# Designing a nanobody against TusB

The target is the sulfurtransferase complex subunit TusB from Gammaproteobacteria.

Target sequence: MSSLHTISRSSQHELLQACLKIINPGDEILFIEDGVYYCCDKKSLSLISRDNYVYGLREDLVARGLRDKQDALVEVVGYHKFVELTVQHSKTVSWF

Starting nanobody, numbered sequentially rather than by an antibody scheme: EVQLVESGGGLVQPGGSLRLSCAASGFISRNSLMSWVRQAPGKGLEWIGRINYAGRAKYNPSLKSLVTISRDNSKNTLYLQMNSLRAEDTATYYCATEEYSDYDDYYKDYWGQGTTVTVSS

Backbone model:
Amino acid sequence: MSSLHTISRSSQHELLQACLKIINPGDEILFIEDGVYYCCDKKSLSLISRDNYVYGLREDLVARGLRDKQDALVEVVGYHKFVELTVQHSKTVSWF
Amino acid sequence: EVQLVESGGGLVQPGGSLRLSCAASGFISRNSLMSWVRQAPGKGLEWIGRINYAGRAKYNPSLKSLVTISRDNSKNTLYLQMNSLRAEDTATYYCATEEYSDYDDYYKDYWGQGTTVTVSS
Repeated sequence: MSSLHTISRSSQHELLQACLKIINPGDEILFIEDGVYYCCDKKSLSLISRDNYVYGLREDLVARGLRDKQDALVEVVGYHKFVELTVQHSKTVSWF
Repeated sequence: EVQLVESGGGLVQPGGSLRLSCAASGFISRNSLMSWVRQAPGKGLEWIGRINYAGRAKYNPSLKSLVTISRDNSKNTLYLQMNSLRAEDTATYYCATEEYSDYDDYYKDYWGQGTTVTVSS
């Protein structure tokens, strides 16, 4: 009974903080689109509990020149893994 | 090239604990995952868990309470701590790197030769 949280904007810290207020142990976070800027924001990433695994979409990182600039906390994944994550969780929650 | 060498296996009594090590030589990228996998005699491979460069581990849910994975990046060494061992934990334990593919797939590139753990009284 876990959720995949997708975060698609990076405006301020409010979107991630809103997600973290309701996130449960075993839920996972995937940054996509402009949300991938969080992958380079060590301060924001430090707020994420060790119980929640964190991903960034490769295509969006590359498109913004951020590939290999992401924090080591973030696992870089492609579209195939994105699809697998949506199947592995009982629901997907989108934050935009 | 990456080479992986597991150590710390052996004979242990039921209820005992054991710490396995995996020494890596060669280049390990910040994007590589390191994993533990085991194979009991006559059985298929069983994934134990993986750990990223930042030290965040993800576990097989059925084993989560029995094992702890850690890594020491300064020594290029991966660890598996096992507690309350039972006869069914008898297996060959392998260390592996999981190198991310830019084509949307994970592909495990390198495996150690394994270290054997026997749980028997």

All structures and outcomes here are computed predictions, and none has been confirmed by experiment.

## 1. Arg56Tyr, Ser101Asn and Asp102Phe

In the binder's CDR2 loop, Arg56 hydrogen-bonds to the backbone of target Ile48, Ser49 and Asn52. In CDR3, Ser101 has no steady contact, while Asp102 forms salt bridges with target Arg58 and Arg67. What happens when they become tyrosine, asparagine and phenylalanine?

Result: A predicted gain, and all three substitutions are carried forward. Tyr56 keeps the bond to target Ile48, and Phe102 lies against target Arg58, Leu61, Val62, Arg67, Asp68 and Val76. That packing may outweigh the lost salt bridges, but this mutant cannot apportion the credit.

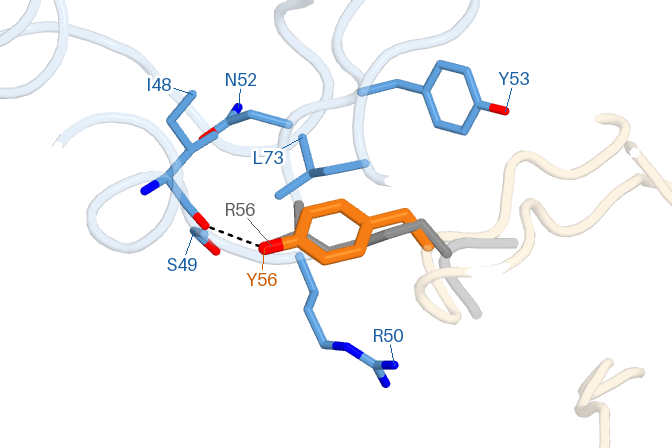
Arg56Tyr near target Ile48, Arg50 and Leu73, with the old side chain gray, the new one orange and target residues blue. Dashes in these pictures mark polar contacts in a single prediction; only those that persist from model to model count as bonds in the text.

## 2. Leu33Ser

Binder Leu33, in CDR1, rests against target Glu75. How does a small, polar serine compare?

Result: The modelled interaction gets much weaker than in the best design so far, so leucine stays. The mutant cannot be placed reliably on the target, leaving the cause unclear.

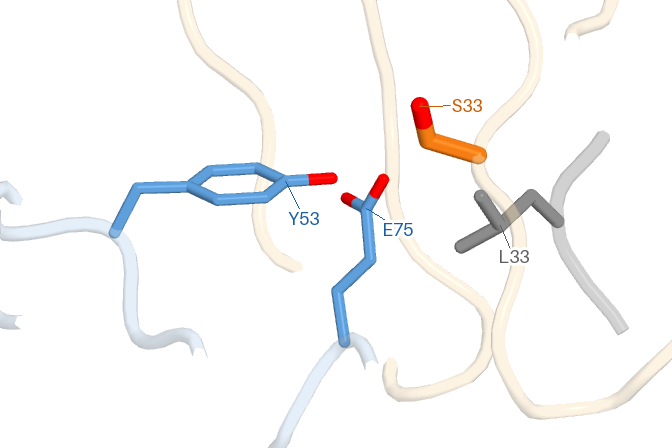
Leu33Ser beside target Tyr53 and Glu75.

## 3. Arg50Gly, Tyr103Asn and Tyr107Phe

Binder Arg50, in CDR2, forms a salt bridge with target Glu75. In CDR3, Tyr103 packs and hydrogen-bonds with target Arg67, and Tyr107 bonds to the backbone of target Val76. What follows from replacing all three?

Result: A large predicted loss, and the set is discarded. No dependable pose emerges. Removing these polar contacts is a plausible cause, though no single substitution can be blamed.

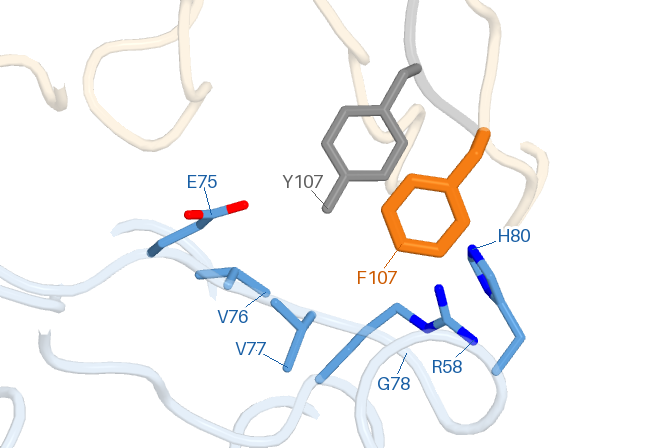
Tyr107Phe near target Arg58, Val76 and Gly78.

## 4. Ala54Leu, Gly55Gln and Tyr56Gln

In CDR2, Ala54 touches target Ala72 and Leu73, and the Gly55 backbone bonds to target Arg50. Binder Tyr56 contacts target Ile48, Arg50, Tyr53 and Leu73. How do a leucine and two glutamines fare here?

Result: The mutant is predicted to destabilize the complex greatly and is dropped. Its placement is uncertain, so crowding or an altered loop shape is only a guess.

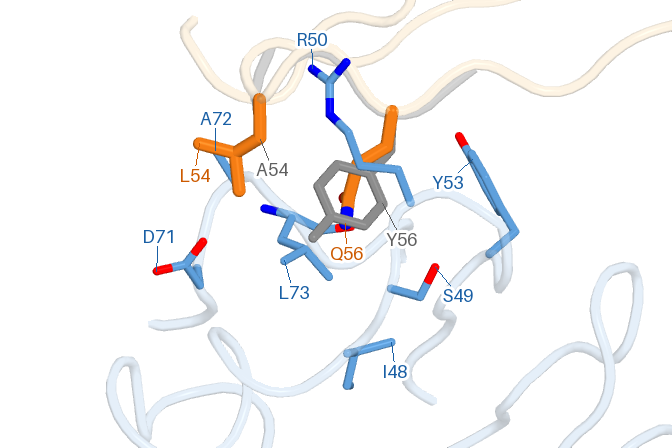
Tyr56Gln and Ala54Leu laid onto the earlier design's pose, near target Ile48, Ala72 and Leu73.

## 5. Phe102Asp

Binder Phe102 covers a target patch that includes Arg58, Leu61, Val62 and Arg67. What does restoring the original aspartate do?

Result: The reversal is expected to reduce affinity, so phenylalanine remains. Although it yields no trustworthy pose, this mutant isolates position 102 and suggests that aromatic packing suits the patch better than a negative charge.

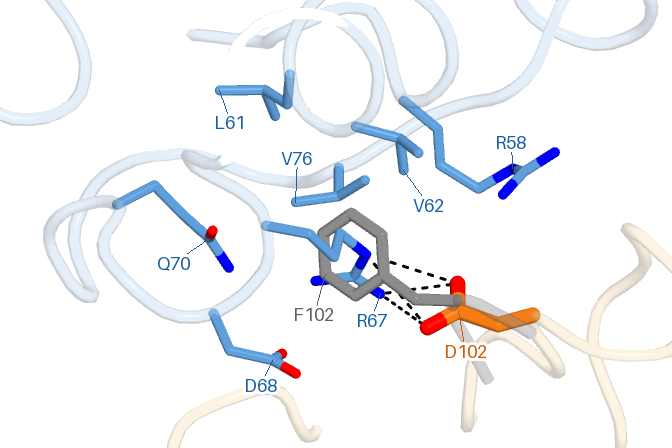
Phe102Asp among target Arg58, Leu61, Val62 and Arg67.

## 6. Ala54Phe

Binder Ala54 meets target Ala72 and Leu73 with just a methyl group. What if it carries an aromatic ring?

Result: This is predicted to impair binding severely, and alanine stays. The binding geometry is unresolved, but the ring may be too large for the space.

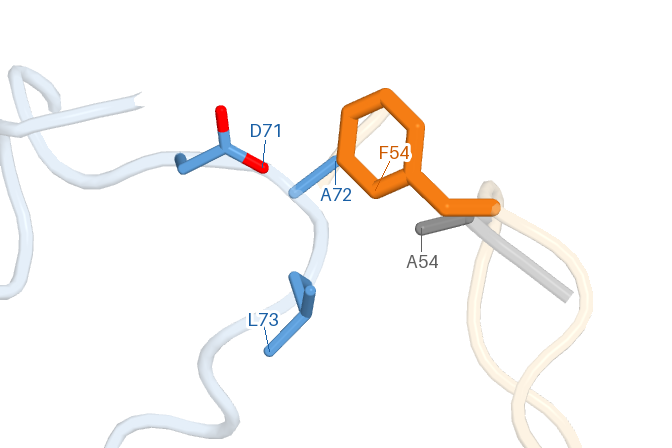
Ala54Phe laid onto the earlier design's pose, beside target Asp71, Ala72 and Leu73.

## 7. Leu33Gly

Binder Leu33 still leans on target Glu75. What happens with no side chain at all?

Result: A large predicted gain, making this the best design so far. Gly33 only grazes target Tyr53 and Glu75, but binder Asn31 now packs against target Gln70 and bonds to the backbone of Asp71 and Val74. Since serine fared badly, small size alone is an unlikely explanation. Glycine's backbone freedom may let CDR1 settle closer.

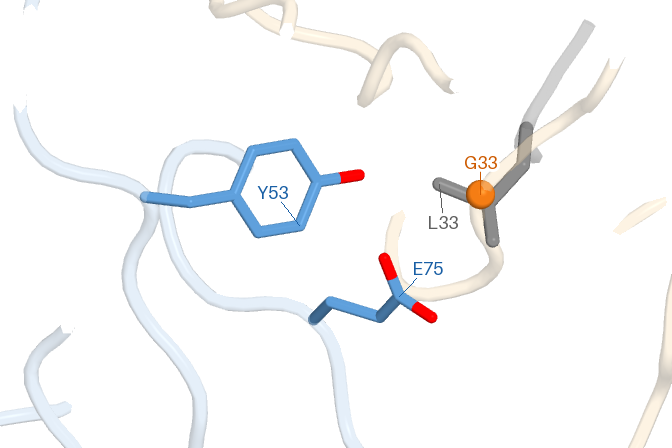
Leu33Gly beside target Tyr53 and Glu75.

## 8. Asn31Arg

Binder Asn31 hydrogen-bonds to target Gln70 and the backbone of Asp71 and Val74, while its own backbone pairs with target Val76. How does a long, charged arginine compare?

Result: The modelled interaction gets far weaker, so asparagine is retained. Arg31 contacts only target Gln70. It is probably too long to reproduce asparagine's close-range bonds.

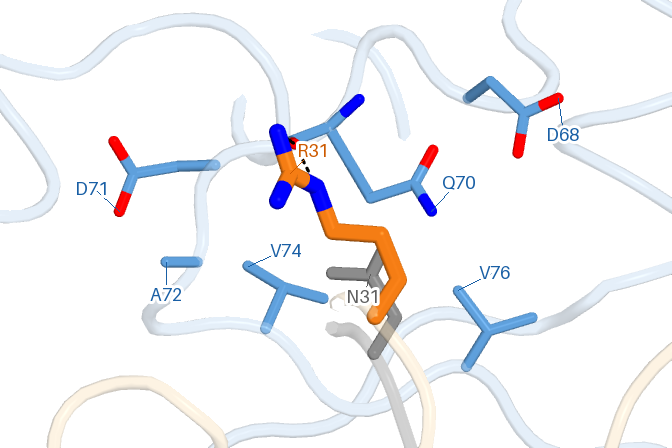
Asn31Arg near target Gln70, Asp71, Val74 and Val76.

## 9. Tyr106Trp

Binder Tyr106, in CDR3, has no consistent contact with the target. Does a larger ring make a difference?

Result: Predicted binding is essentially unchanged, and tyrosine stays. Trp106 also finds no lasting partner, which probably explains why.

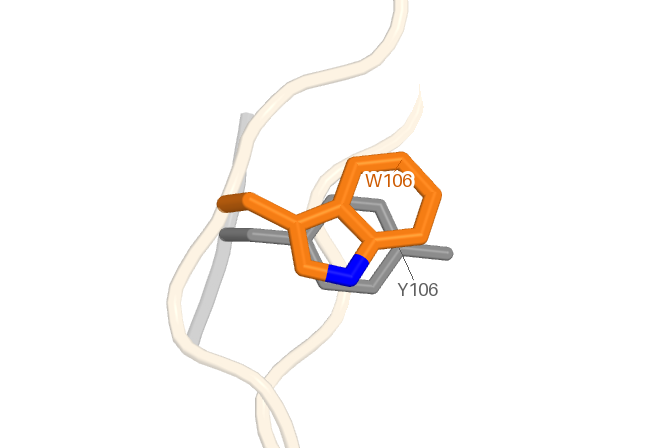
Tyr106Trp, with no target residue close enough to draw.

## 10. Tyr56Leu

Binder Tyr56 bonds to the backbone of target Ile48 and lies against Ser49, Arg50 and Leu73. What does leucine do in its place?

Result: A predicted loss, so tyrosine is kept. Leu56 touches target Arg50 and Tyr53 but lacks the hydrogen bond, and binder Tyr100 loses its bond to target Arg58. Tyrosine's reach and hydroxyl may both matter.

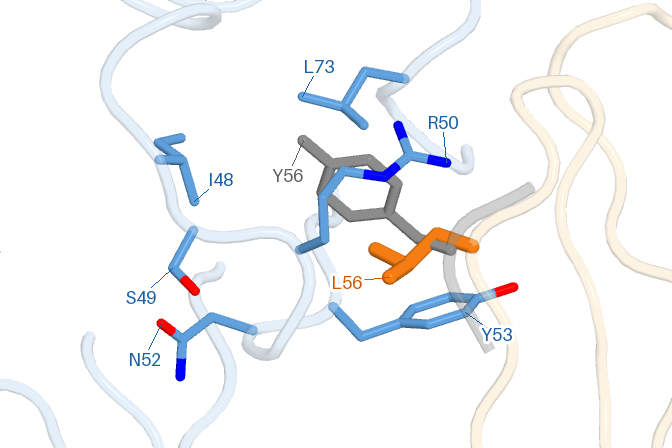
Tyr56Leu near target Ile48, Arg50 and Tyr53.

## 11. Ala54Val

In the best design so far, binder Ala54 touches only target Leu73. How does a branched valine fare?

Result: Valine is predicted to stabilize the complex and is carried forward. It reaches both target Ala72 and Leu73, apparently filling a small hydrophobic space that cannot take phenylalanine.

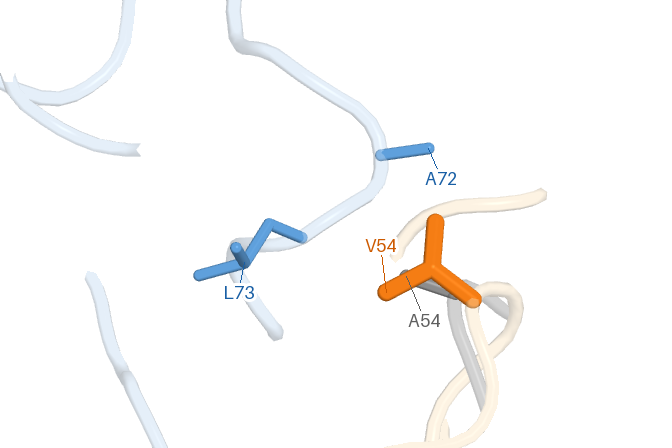
Ala54Val beside target Ala72 and Leu73.

## 12. Asn31Arg with Val54 present

Binder Asn31 still bonds to target Gln70, Asp71, Val74 and Val76. Does arginine behave differently in this background?

Result: It is again expected to reduce affinity sharply and is set aside. Arg31 touches target Gln70 and bonds to the backbone of Asp68, seemingly a poor exchange for asparagine's network.

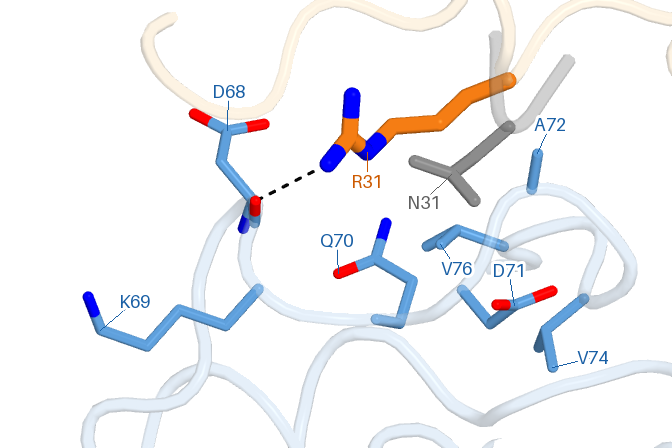
Asn31Arg near target Asp68, Gln70 and Val76.

## 13. Tyr100Arg

Binder Tyr100, in CDR3, packs and hydrogen-bonds with target Arg58. What does a positive charge do here?

Result: The modelled interaction stays about as strong, and tyrosine remains. Arg100 forms a salt bridge with target Asp68 but sits near the like-charged Arg67. Binder Glu98 and Asp105 gain bridges to target Arg58 and Arg67, respectively. These attractions may simply offset the repulsion and lost contacts.

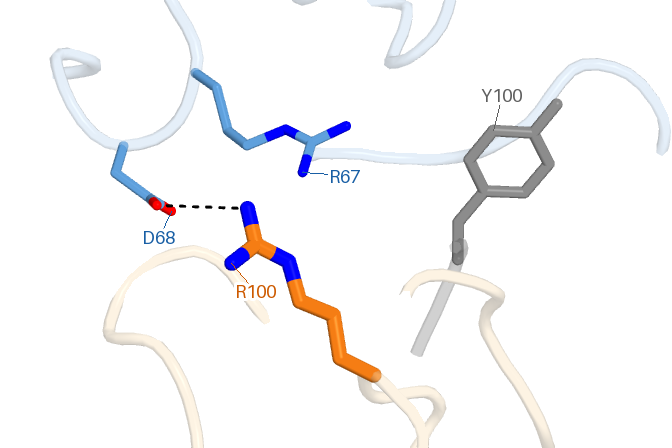
Tyr100Arg near target Arg67 and Asp68, with the old binder laid onto the new pose.

## 14. Tyr107Asp

Binder Tyr107 now hydrogen-bonds to the backbone of target Gly78. What if it becomes a short, acidic residue?

Result: The substitution is predicted to improve binding and is adopted. Asp107 forms a salt bridge with target Arg58, which loses its hydrogen bond to binder Tyr100. The charge pair is probably worth more than the bonds given up.

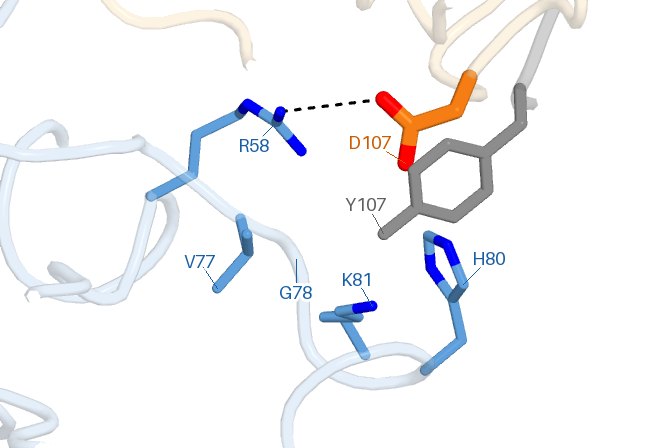
Tyr107Asp near target Arg58, Gly78 and His80.

## 15. Arg50Met

Binder Arg50 rests on target Tyr53 and pairs with target Glu75. How does methionine, long but uncharged, compare?

Result: The modelled interaction gets weaker, so arginine stays. Met50 preserves the packing on target Tyr53, pointing to the missing salt bridge as the likely cause.

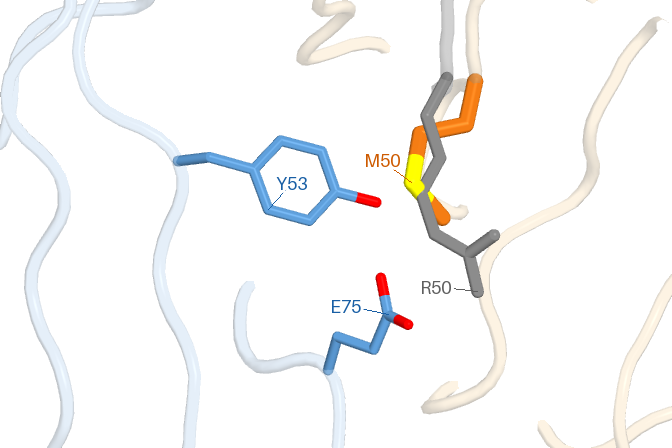
Binder Arg50Met beside target Tyr53 and Glu75.

## 16. Asn31Lys

The amide of binder Asn31 bonds to target Gln70, Asp71 and Val74. What happens with lysine?

Result: A large predicted loss, and asparagine is kept. Lys31 retains the backbone pairing with target Val76 and gains a salt bridge to Asp68, but the amide's bonds disappear. A charge pair apparently cannot replace a short group that both donates and accepts hydrogen bonds.

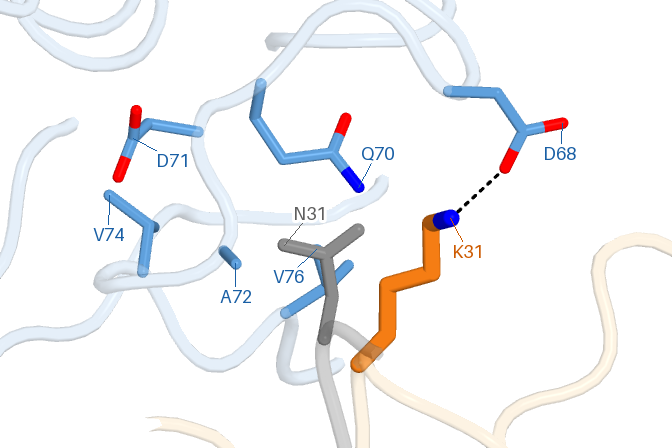
Asn31Lys near target Asp68, Gln70 and Val76.

## 17. Val54Asp

Binder Val54 sits against target Ala72 and Leu73, and its backbone bonds to target Arg50. How does a similarly sized acid fare?

Result: Aspartate is predicted to destabilize the complex strongly, so valine remains. Asp54 still touches target Leu73 but loses the other contacts and lies near target Asp71. Charge repulsion and poorer hydrophobic packing probably both contribute.

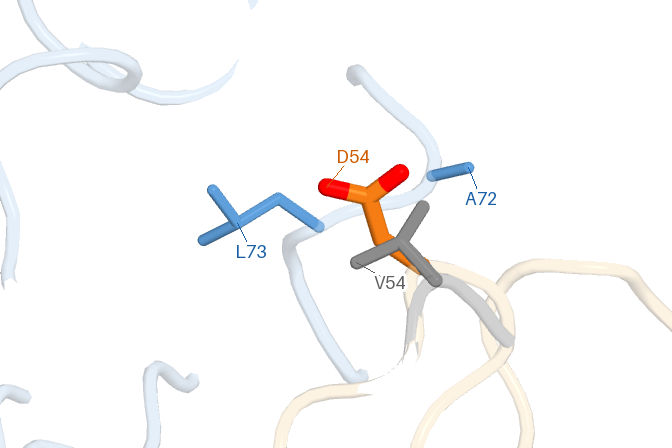
Val54Asp beside target Ala72 and Leu73.

## 18. Val54Ala, Tyr56Phe and Asp107Glu

Binder Val54 touches target Ala72 and Leu73, binder Tyr56 bonds to target Ile48, and binder Asp107 pairs with target Arg58. What do three conservative substitutions do together?

Result: They are expected to reduce affinity greatly, and none is kept. Ala54 loses target Ala72, Phe56 loses target Ile48, and Glu107 contacts target His80 instead of Arg58. These changes may add up, but their separate shares are unknown.

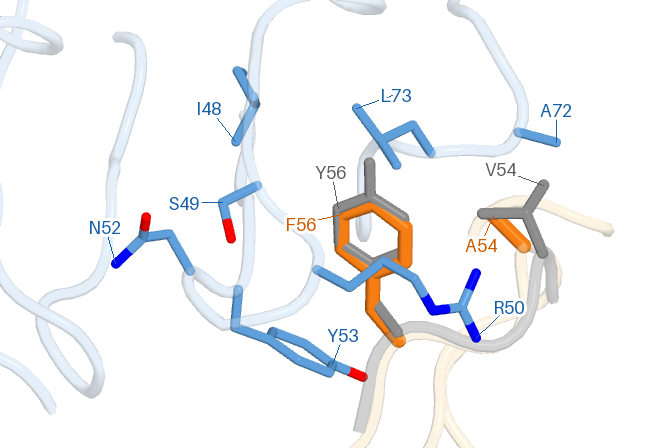
Tyr56Phe and Val54Ala near target Ile48, Arg50, Ala72 and Leu73.

## 19. Lys58Tyr

Binder Lys58, in CDR2, forms a salt bridge with target Glu28 and a hydrogen bond with Tyr55, while lying near the target's positive Lys81. What does a neutral ring do?

Result: It is predicted to impair binding, so lysine stays. Tyr58 lies against target Glu28, Tyr53 and His89 without either polar bond. Those bonds seem to outweigh any repulsion from target Lys81.

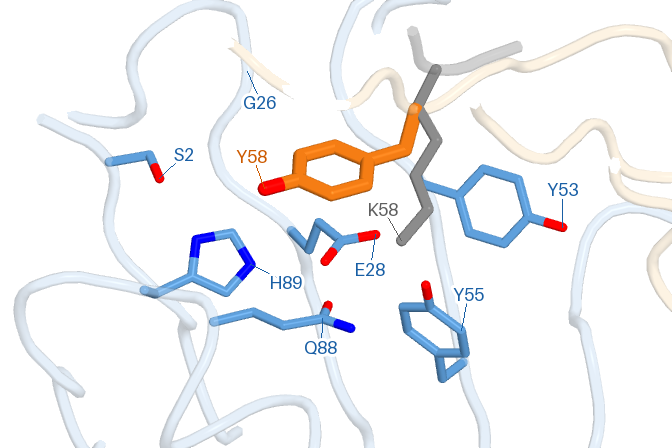
Lys58Tyr near target Glu28, Tyr53, Tyr55 and His89.

## The final design

The best design overall is mutant 14, a large predicted gain over the start, with a confidently modelled interface. It carries Leu33Gly, Ala54Val, Arg56Tyr, Ser101Asn, Asp102Phe and Tyr107Asp.

Final sequence: EVQLVESGGGLVQPGGSLRLSCAASGFISRNSGMSWVRQAPGKGLEWIGRINYVGYAKYNPSLKSLVTISRDNSKNTLYLQMNSLRAEDTATYYCATEEYNFYDDYDKDYWGQGTTVTVSS

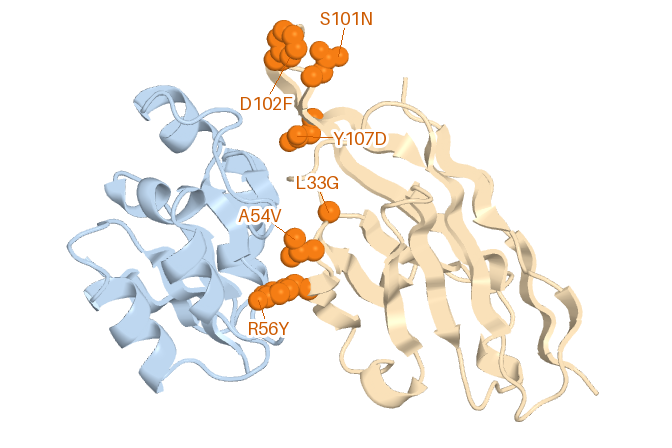
The final complex, with the target pale blue, the binder pale orange and side chains that differ from the start as orange spheres.

## What TusB wants from a binder

In CDR1, the predictions favor a short amide, Asn31, bonding along the target from Gln70 to Val76. They also favor glycine at binder position 33, which may let that network form.

In CDR2, they favor a modest hydrophobic side chain, Val54, against target Ala72 and Leu73, and Tyr56 reaching the backbone of target Ile48. Positive charges at binder positions 50 and 58 suit target Glu75 and Glu28.

In CDR3, they favor aromatic Phe102 against target Arg67 and acidic Asp107 opposite target Arg58. Binder positions 100 and 106 each tolerate the one replacement tried, and Asn101 is never tested alone.

The predictions argue against long basic residues at binder position 31, serine at 33, a large ring or an acid at 54, leucine at 56, aspartate at 102, and removing the charge at 50 or 58.